# A nanobody against IscA: hydrophobic contact among charges

How does a binder grip a surface where the hydrophobic side chains are scattered among charged ones? Burying a leucine or a proline is favorable, but covering a neighbouring arginine or aspartate strips away water that something has to replace. That is the problem at this site, a short helix and its nearby loops on IscA, an Fe-S cluster assembly iron-binding protein from Micrococcales. Every structure and binding change we discuss is a computer prediction, with nothing measured.

Here is the target: MLEPTSVREALASVEPGKQVRVQAALVTEDDVPFLCDSVEDSDPEQCSDPKVEIVGAPIEELGLTERSGELTGEVDIVTTIDDQTATFVGLGSETTTREPP

And here is our starting nanobody: QVQLVETGGGLVQAGGSLRLSCVASGGTSSIFIYGWFRQAPGKERDFVAGIDLGDDDTYYQDSVKGRFTISRDNAKNTVYLQMNSLKPEDTAVYYCKAVTYSKTTRRQVDNVWGRGTLVTVSS

Structure prediction before any mutation:
């Protein structure tokens, strides 16, 4: 199963088109979702650098909280990373949980 | 803008050692991560080792952990891969990667790759 990484570790180790599991903050900035390793305490909240835009994430299923018109929260997801964009593949727990209860 | 040149590849006997170098030029202040990858014939390119220039954290593929060491020399804009206890399975073209980020735009996380250097490990 995929081992979780930070955004910075994912950027170091991932090849384009290959899946990586990322545990990170997800923050929207002007309704655009970004992944980052930490969130600045600003209004609205912002990702600390570096940040990577994520597309295709199921925003409603990620347990995010709204503050000042933007969403934030911690996520555990599987993505691919191409160029400057992450693409959602699945939830981290679901892609690692093929075992029966 | 950023350019990477790898050197140090060659032919070595199993059990031997090599040190690869990657010299960066061009907008090197934008680099925040270096990585080494390798590609054996007929296989996908695989991660080997990485170093985060912000906190000096290092990352290694399990198969090289304890045998390979990534390091850097900021004064020379150079990253190294020290490879010890080499095995025939380590035979591959080794690529240096730099990850760059423009703080001005905050949307330009780009990968820059070198052209690679061949390492051949014989029995």
């Amino acid at each position: 199963m995929l081992e979780p990484t930070s955004v910075r570790e994912a950027l170091a180790s991932v090849e384009p088109g290959k899946q990586v599991r990322v545990q990170a903050a997800l923050v929207t900035e002007d309704d655009v979702p970004f992944l980052c390793d930490s969130v600045e305490d600003s209004d609205p909240e912002q990702c600390s650098d570096p940040k990577v835009e994520i597309v295709g994430a199921p925003i409603e299923e990620l347990g995010l909280t709204e503050r000042s018109g933007e969403l934030t929260g911690e996520v555990d997801i599987v993505t691919t990373i191409d160029d400057q964009t992450a693409t959602f593949v699945g939830l981290g727990s679901e892609t690692t949980t093929r075992e029966p209860p | 803008q950023v350019q990477l040149v790898e050197t140090g590849g060659g032919l070595v006997q199993a059990g031997g050692s090599l040190r690869l170098s990657c010299v960066a030029s061009g907008g090197t202040s934008s680099i925040f991560i270096y990585g080494w990858f390798r590609q054996a014939p007929g296989k996908e390119r695989d991660f080997v080792a990485g170093i985060d220039l912000g906190d000096d954290d290092t990352y290694y593929q399990d198969s090289v952990k304890g045998r390979f060491t990534i390091s850097r020399d900021n004064a020379k804009n150079t990253v190294y891969l020290q490879m010890n206890s080499l095995k025939p399975e380590d035979t591959a073209v080794y690529y240096c990667k730099a990850v760059t980020y423009s703080k001005t735009t905050r949307r330009q996380v780009d990968n820059v790759w070198g052209r690679g250097t061949l390492v051949t490990v014989s029995s």

Numbering runs sequentially along each chain, without an antibody scheme. Swaps are always in the binder, and I will label target residues as such.

At the outset, the binder's CDR1 and CDR2 loops meet the helix, target Arg8 to Ser13. Its framework lies against target Ser13, Glu15 and Lys18, while CDR3 stretches from target Leu11 across to the target's Asp49 and Gln84. Each step changes the best design so far and is compared with it.

## The helix and the adjacent loop

We begin with F32E+I33T+Y101W, and the target is predicted to be engaged far worse. Originally, binder Phe32 rests on target Arg8, Leu11 and Pro50, Ile33 on target Arg8 and Ala12, and Tyr101 on target Asp49 and Pro50. The variant has no reliable placement, so we cannot read new contacts. Putting a charge and a hydroxyl into a hydrophobic patch is a plausible cause, and we leave all three swaps behind.

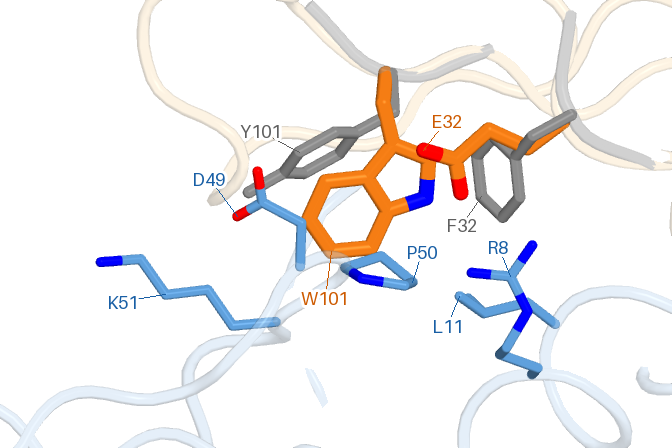
Y101W and F32E laid onto the earlier pose near target Arg8, Leu11, Asp49 and Pro50, with old side chains gray, new ones orange and target residues blue. Throughout, dashed lines are the polar contacts of just the one model drawn; some don't hold up in repeat predictions, and the text doesn't count them.

Next comes G54E+D55I. The predicted binding verdict: improved. Binder Gly54 hardly reached target Arg8, and Asp55 had no stable partner. Now Glu54 forms a salt bridge with that arginine while Ile55 leans against it. Arginine offers a charged tip and a hydrocarbon stem, and this pair may suit both. We carry both swaps forward.

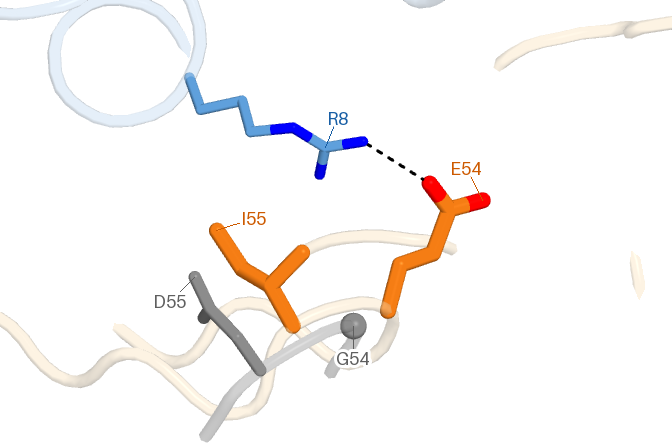
G54E and D55I beside target Arg8.

Predicted affinity for R107D+D110N stays about the same. In CDR3, Arg107 made only glancing contacts; Asp107 pairs with target Lys51 but also sits near the negative target Asp49. Asn110 removes a like-charge encounter with target Asp83, while binder Arg106 loses its salt bridge to target Asp49. Gains and losses may cancel, and neither swap is kept.

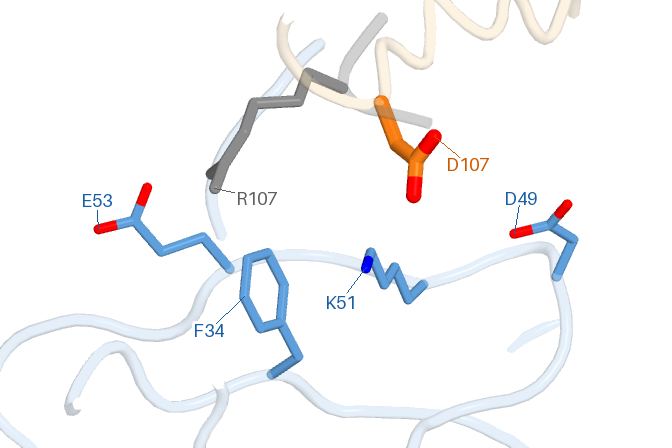
R107D among target Phe34, Asp49, Lys51 and Glu53.

The D52I+E54S variant seems to have a far lower computed affinity than the best design so far. Both of these binder acids formed salt bridges with target Arg8, and without them no dependable pose emerges. Leaving the arginine without either counter-charge is the likely trouble, so both acids stay.

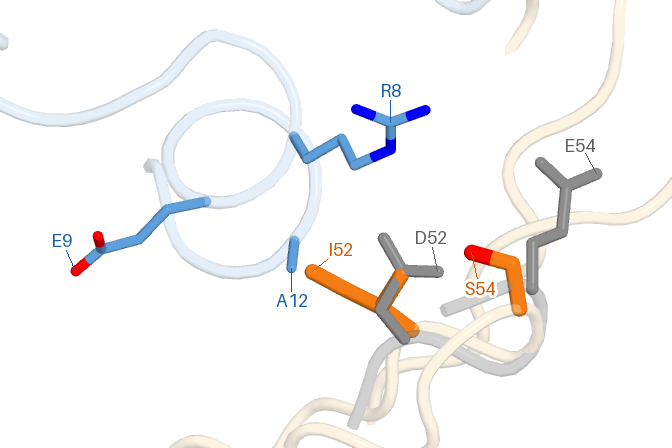
D52I and E54S near target Arg8, Glu9 and Ala12.

## Target Arg8 and the patch around target Leu11

The prediction places E54G+I55D+V109F below the best design so far. The first two swaps restore the starting residues and give up their hold on target Arg8. Binder Val109 touched target Leu11; Phe109 also reaches target Val52, Asp83 and Gln84. That wider footprint apparently cannot repay the loss at the arginine, and we move on without it.

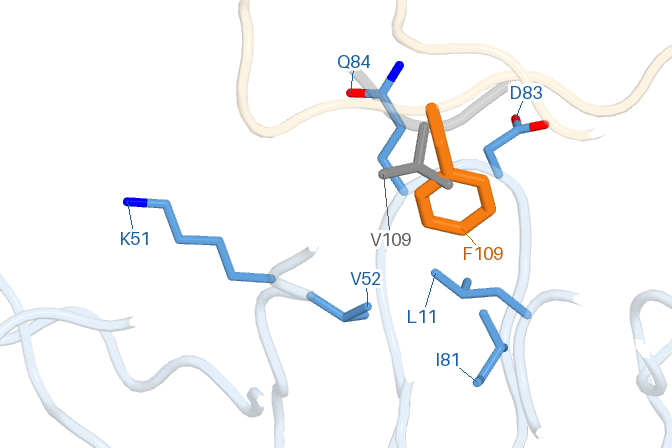
V109F among target Leu11, Lys51, Val52, Asp83 and Gln84.

With L53A+E54G+V109F in place, predicted engagement is far worse. Phe109 spreads over the same area, but the binder loses the Glu54 salt bridge, and even the unchanged Ile55 comes off target Arg8. Binder Leu53 had no lasting target contact, nor does Ala53, so perhaps the leucine supports the loop's shape. We drop this set too.

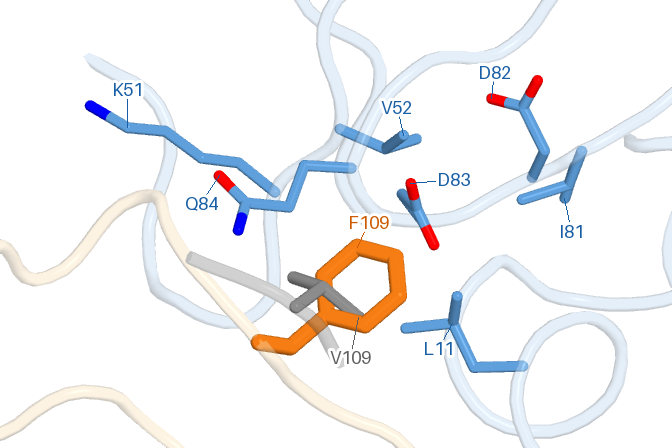
V109F near target Leu11, Val52, Asp82, Asp83 and Gln84.

For I33L+Y101W, the modelled binding verdict is roughly steady. Binder Leu33 keeps the isoleucine's contact with target Ala12 and adds target Leu11, which binder Phe32 meanwhile lets go. Trp101 preserves the tyrosine's hydrogen bond to target Asp49 and extends to target Lys51. We keep neither, but this tolerance points to F32E or I33T as the problem in our first step.

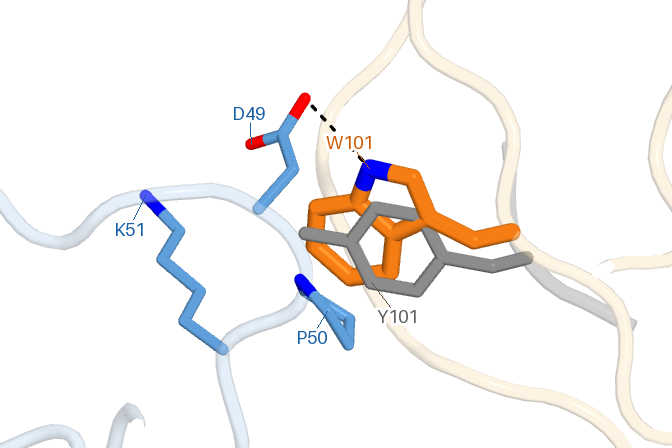
Y101W against target Asp49, Pro50 and Lys51.

Predicted affinity for D52N+Y59S goes down sharply, and the variant is set aside. Binder Asp52 was paired with target Arg8, and Tyr59 lay across target Glu9 and Ala12. Asparagine keeps the shape without the charge, while serine keeps a hydroxyl without the ring. No trustworthy pose remains, and either loss could be responsible.

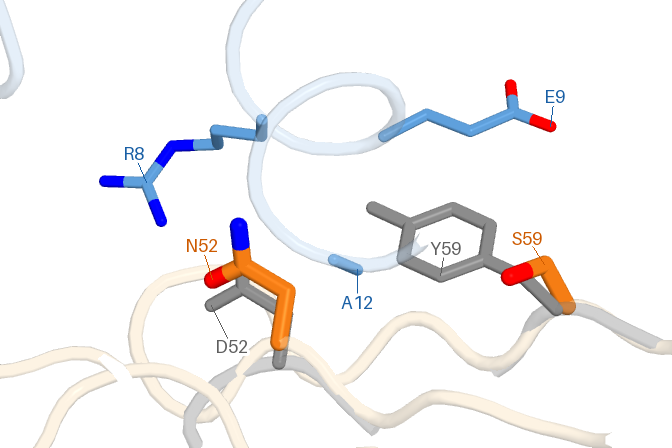
D52N and Y59S laid onto the earlier pose by target Arg8, Glu9 and Ala12.

With V109I+D110Y, computed affinity appears higher than for the best design so far. Binder Ile109 holds on to target Leu11 and, one carbon larger than valine, also reaches target Pro50. Tyr110 only grazes target Asp83, but it ends the like-charge pairing that Asp110 had there. Extra packing and less repulsion could each contribute, even though binder Tyr101 loses its hydrogen bond to target Asp49. Both swaps come with us.

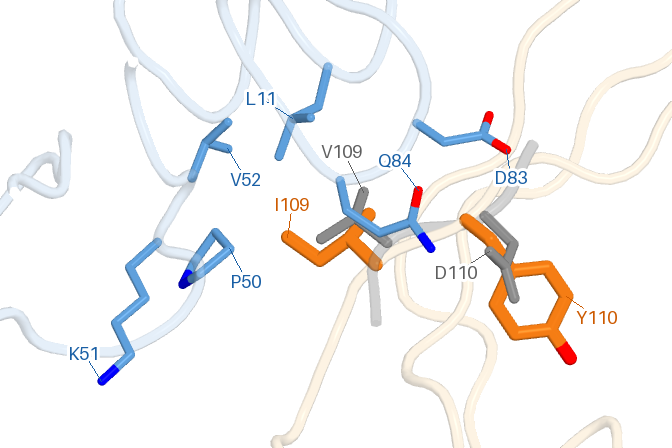
V109I and D110Y near target Leu11, Pro50, Asp83 and Gln84.

E54M+Y110L is predicted to fall below the best design so far. Binder Leu110 sits more closely against target Asp83 than the tyrosine did, though it offers a carboxylate no polar partner. Met54 merely brushes target Arg8, where glutamate made a salt bridge. I suspect that lost charge pair, and neither swap is retained.

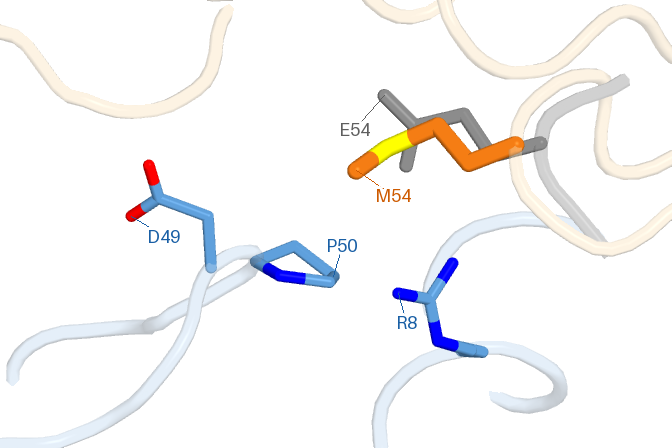
E54M with target Arg8, Asp49 and Pro50.

## The loop from target Asp49 to Lys51

With D56G+T105S+R107H in place, the target is predicted to be engaged better. Binder Arg107, by now in a salt bridge with target Asp49, gives way to a histidine that hydrogen-bonds to the same aspartate and rests on target Lys51. A mostly neutral ring may fit comfortably between those opposite charges. In the framework, binder Arg45 also gains a salt bridge to target Glu15. Positions 56 and 105 have no consistent target contact before or after, so their share is unexplained. All three are carried forward.

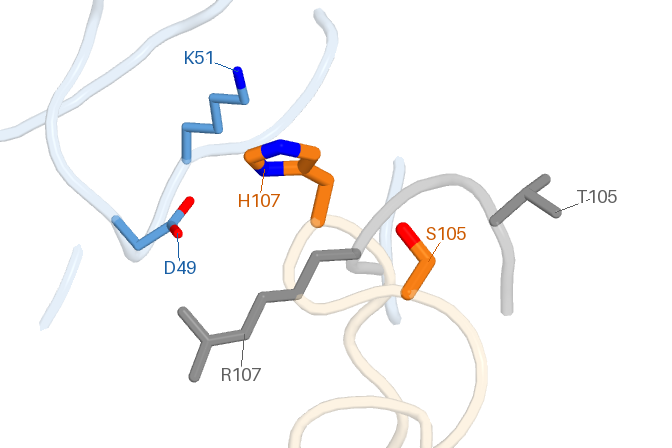
R107H and T105S near target Asp49 and Lys51.

The predicted verdict on I55D+H107P+Y110D: binding worsens. Binder Asp55 gives up the isoleucine's contact with target Arg8. Pro107 touches target Phe34 and Lys51 but cannot donate histidine's hydrogen bond to target Asp49, and Asp110 again faces the like charge of target Asp83. Any of the three could cost something, and none is kept.

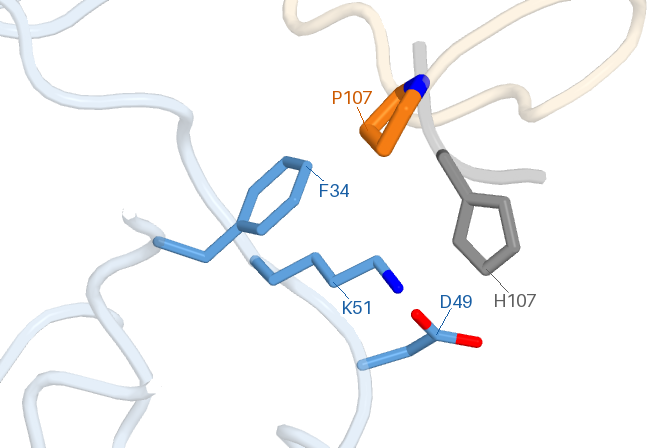
H107P among target Phe34, Asp49 and Lys51.

Predicted affinity for F32Y+Y59F drops a long way, though we only add one hydroxyl and remove another. Binder Phe32 covered target Leu11 and Pro50, whereas Tyr32 lies against target Asp49 instead. Phe59 retains the tyrosine's contacts with target Glu9 and Ala12 and adds target Arg8. The displaced ring at 32 is the visible suspect, although the missing hydroxyl at 59 may matter too. We discard the pair.

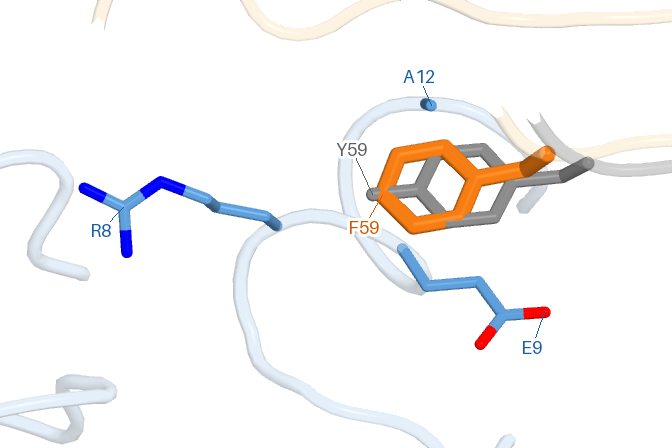
Y59F beside target Arg8, Glu9 and Ala12.

The modelled affinity of E54M+Y101Q seems lower than that of the best design so far. Methionine again fails to replace the binder's salt bridge to target Arg8. Gln101 only skims target Asp49 and abandons target Pro50, where the tyrosine lay. Aromatic rings pack well on proline, which would also explain why tryptophan was tolerated here. Neither swap stays.

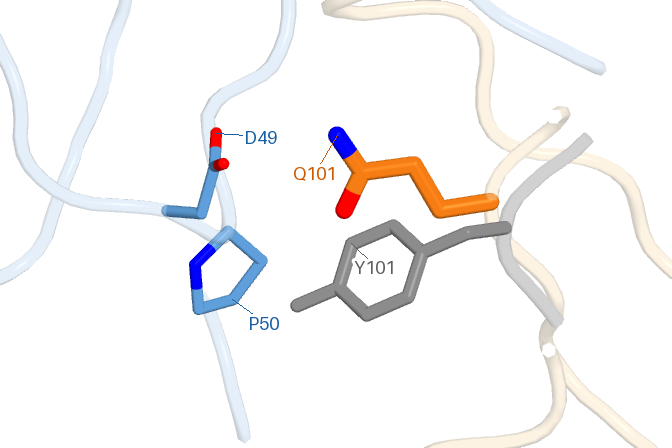
Y101Q near target Asp49 and Pro50.

## The binder's aromatic positions along the helix

The calculation puts F32W+I55P+Y59S far below the best design so far, with no credible pose. These swaps enlarge the binder's ring on target Leu11 and Pro50, replace the isoleucine on target Arg8 with a backbone-restricting proline, and remove the ring over target Glu9 and Ala12. We cannot apportion the damage, and we keep none of them.

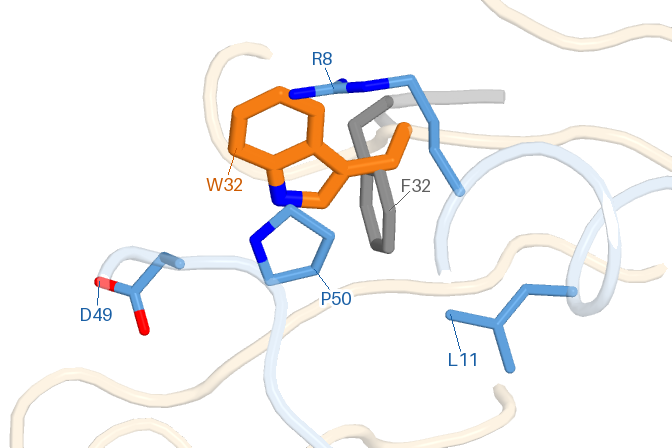
F32W with target Arg8, Leu11, Asp49 and Pro50.

With Y59H+R106W in place, engagement is expected to be worse. The binder's smaller His59 still meets target Glu9 but no longer covers target Ala12. Trp106 finds no regular partner, whereas the arginine paired with target Asp49. Either lost contact might explain the decline, so both original residues remain.

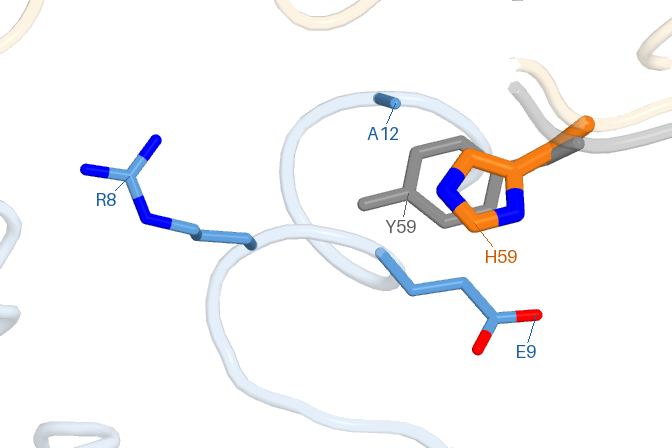
Y59H beside target Arg8, Glu9 and Ala12.

For F32L+H107D+I109Y, the computed verdict is weaker binding. Binder Leu32 keeps target Pro50 but loses target Leu11. Asp107 trades histidine's hydrogen bond for a salt bridge to target Lys51 and a like-charge approach to target Asp49. Tyr109 replaces the isoleucine's now light contacts with packing on target Pro50, Lys51 and Val52, plus a hydrogen bond to the target backbone. These additions apparently do not offset the losses, and the set is dropped.

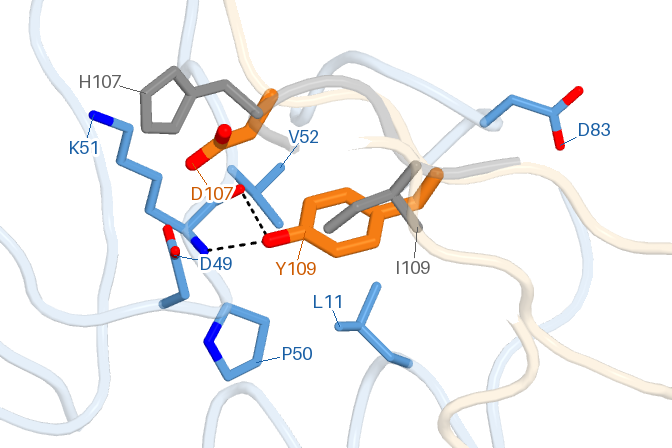
I109Y and H107D near target Leu11, Asp49, Pro50, Lys51 and Val52.

Predicted affinity for Y59K+V99R falls steeply, and no convincing pose is found. The binder loses its tyrosine over target Glu9 and Ala12, while a long, charged arginine replaces a valine at the edge of target Leu11. Both swaps probably bring charge to places that prefer hydrophobic cover. We keep neither.

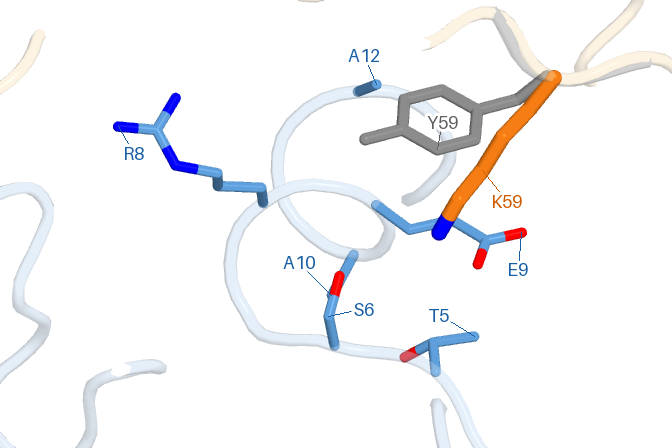
Y59K laid onto the earlier pose near target Arg8, Glu9, Ala10 and Ala12.

For I33L+Y59R, predicted affinity looks far lower than for the best design so far. Binder Leu33 shifts from target Arg8 toward target Leu11 while keeping target Ala12. Arg59 makes a salt bridge with target Glu9 but leaves target Ala12, and binder Arg45 loses its bridge to target Glu15. Since I33L was tolerated in an earlier combination, Y59R is the likelier cause: a new charge pair seems a poor substitute for the ring. This variant is also left behind.

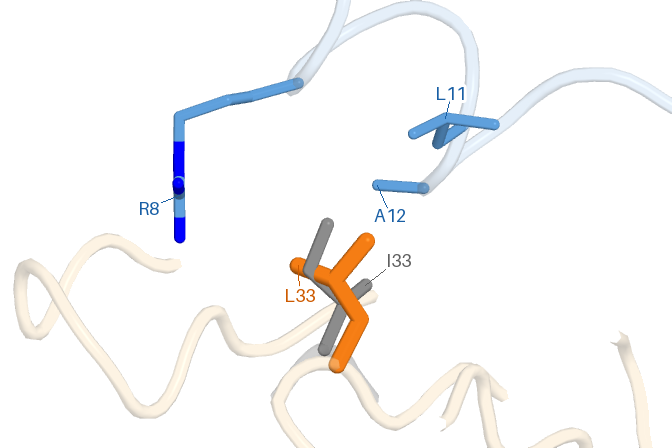
I33L among target Arg8, Leu11 and Ala12.

## The whole interface

Our best design overall carries G54E+D55I+D56G+T105S+R107H+V109I+D110Y. It is predicted to bind far better than the starting nanobody, with a confidently modelled interface.

Its sequence is: QVQLVETGGGLVQAGGSLRLSCVASGGTSSIFIYGWFRQAPGKERDFVAGIDLEIGDTYYQDSVKGRFTISRDNAKNTVYLQMNSLKPEDTAVYYCKAVTYSKTSRHQIYNVWGRGTLVTVSS

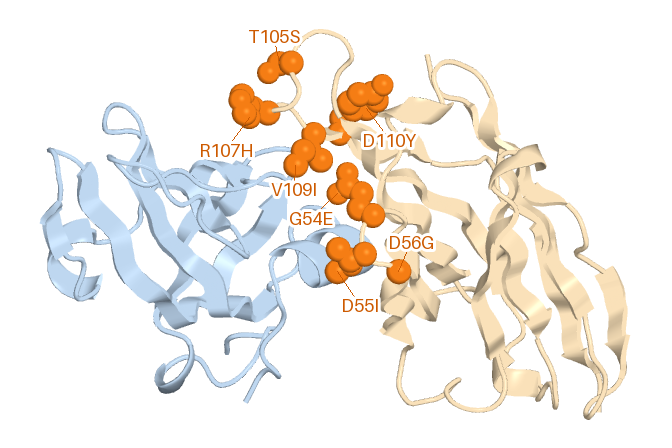
The final complex, with the target pale blue, the binder pale orange and side chains that differ from the start as orange spheres.

So what does this target want? Our swaps always came in groups, so the lessons for single positions are inferences.

Along the helix, the predictions favor surrounding target Arg8 with acids at binder positions 52 and 54 and a hydrophobic isoleucine at 55. They favor Phe32 over target Leu11 and Pro50, an aliphatic residue at 33 on target Ala12, and Tyr59 across target Glu9 and Ala12. Every variant that replaces Phe32, Asp52, Glu54 or Tyr59 fares worse.

In CDR3, they favor an aromatic ring at 101 on target Pro50, Arg106 and His107 as partners for target Asp49, a modest aliphatic side chain at 109, and an uncharged tyrosine at 110 near target Asp83. Binder Lys97 hydrogen-bonds to the target backbone at the helix end, and framework residues 44 to 46 pair with target Glu15 and Lys18, although no swap tests these.

The predictions argue against removing the acids around target Arg8, putting charge on the hydrophobic patch, and giving up an established contact for a larger ring or a new salt bridge.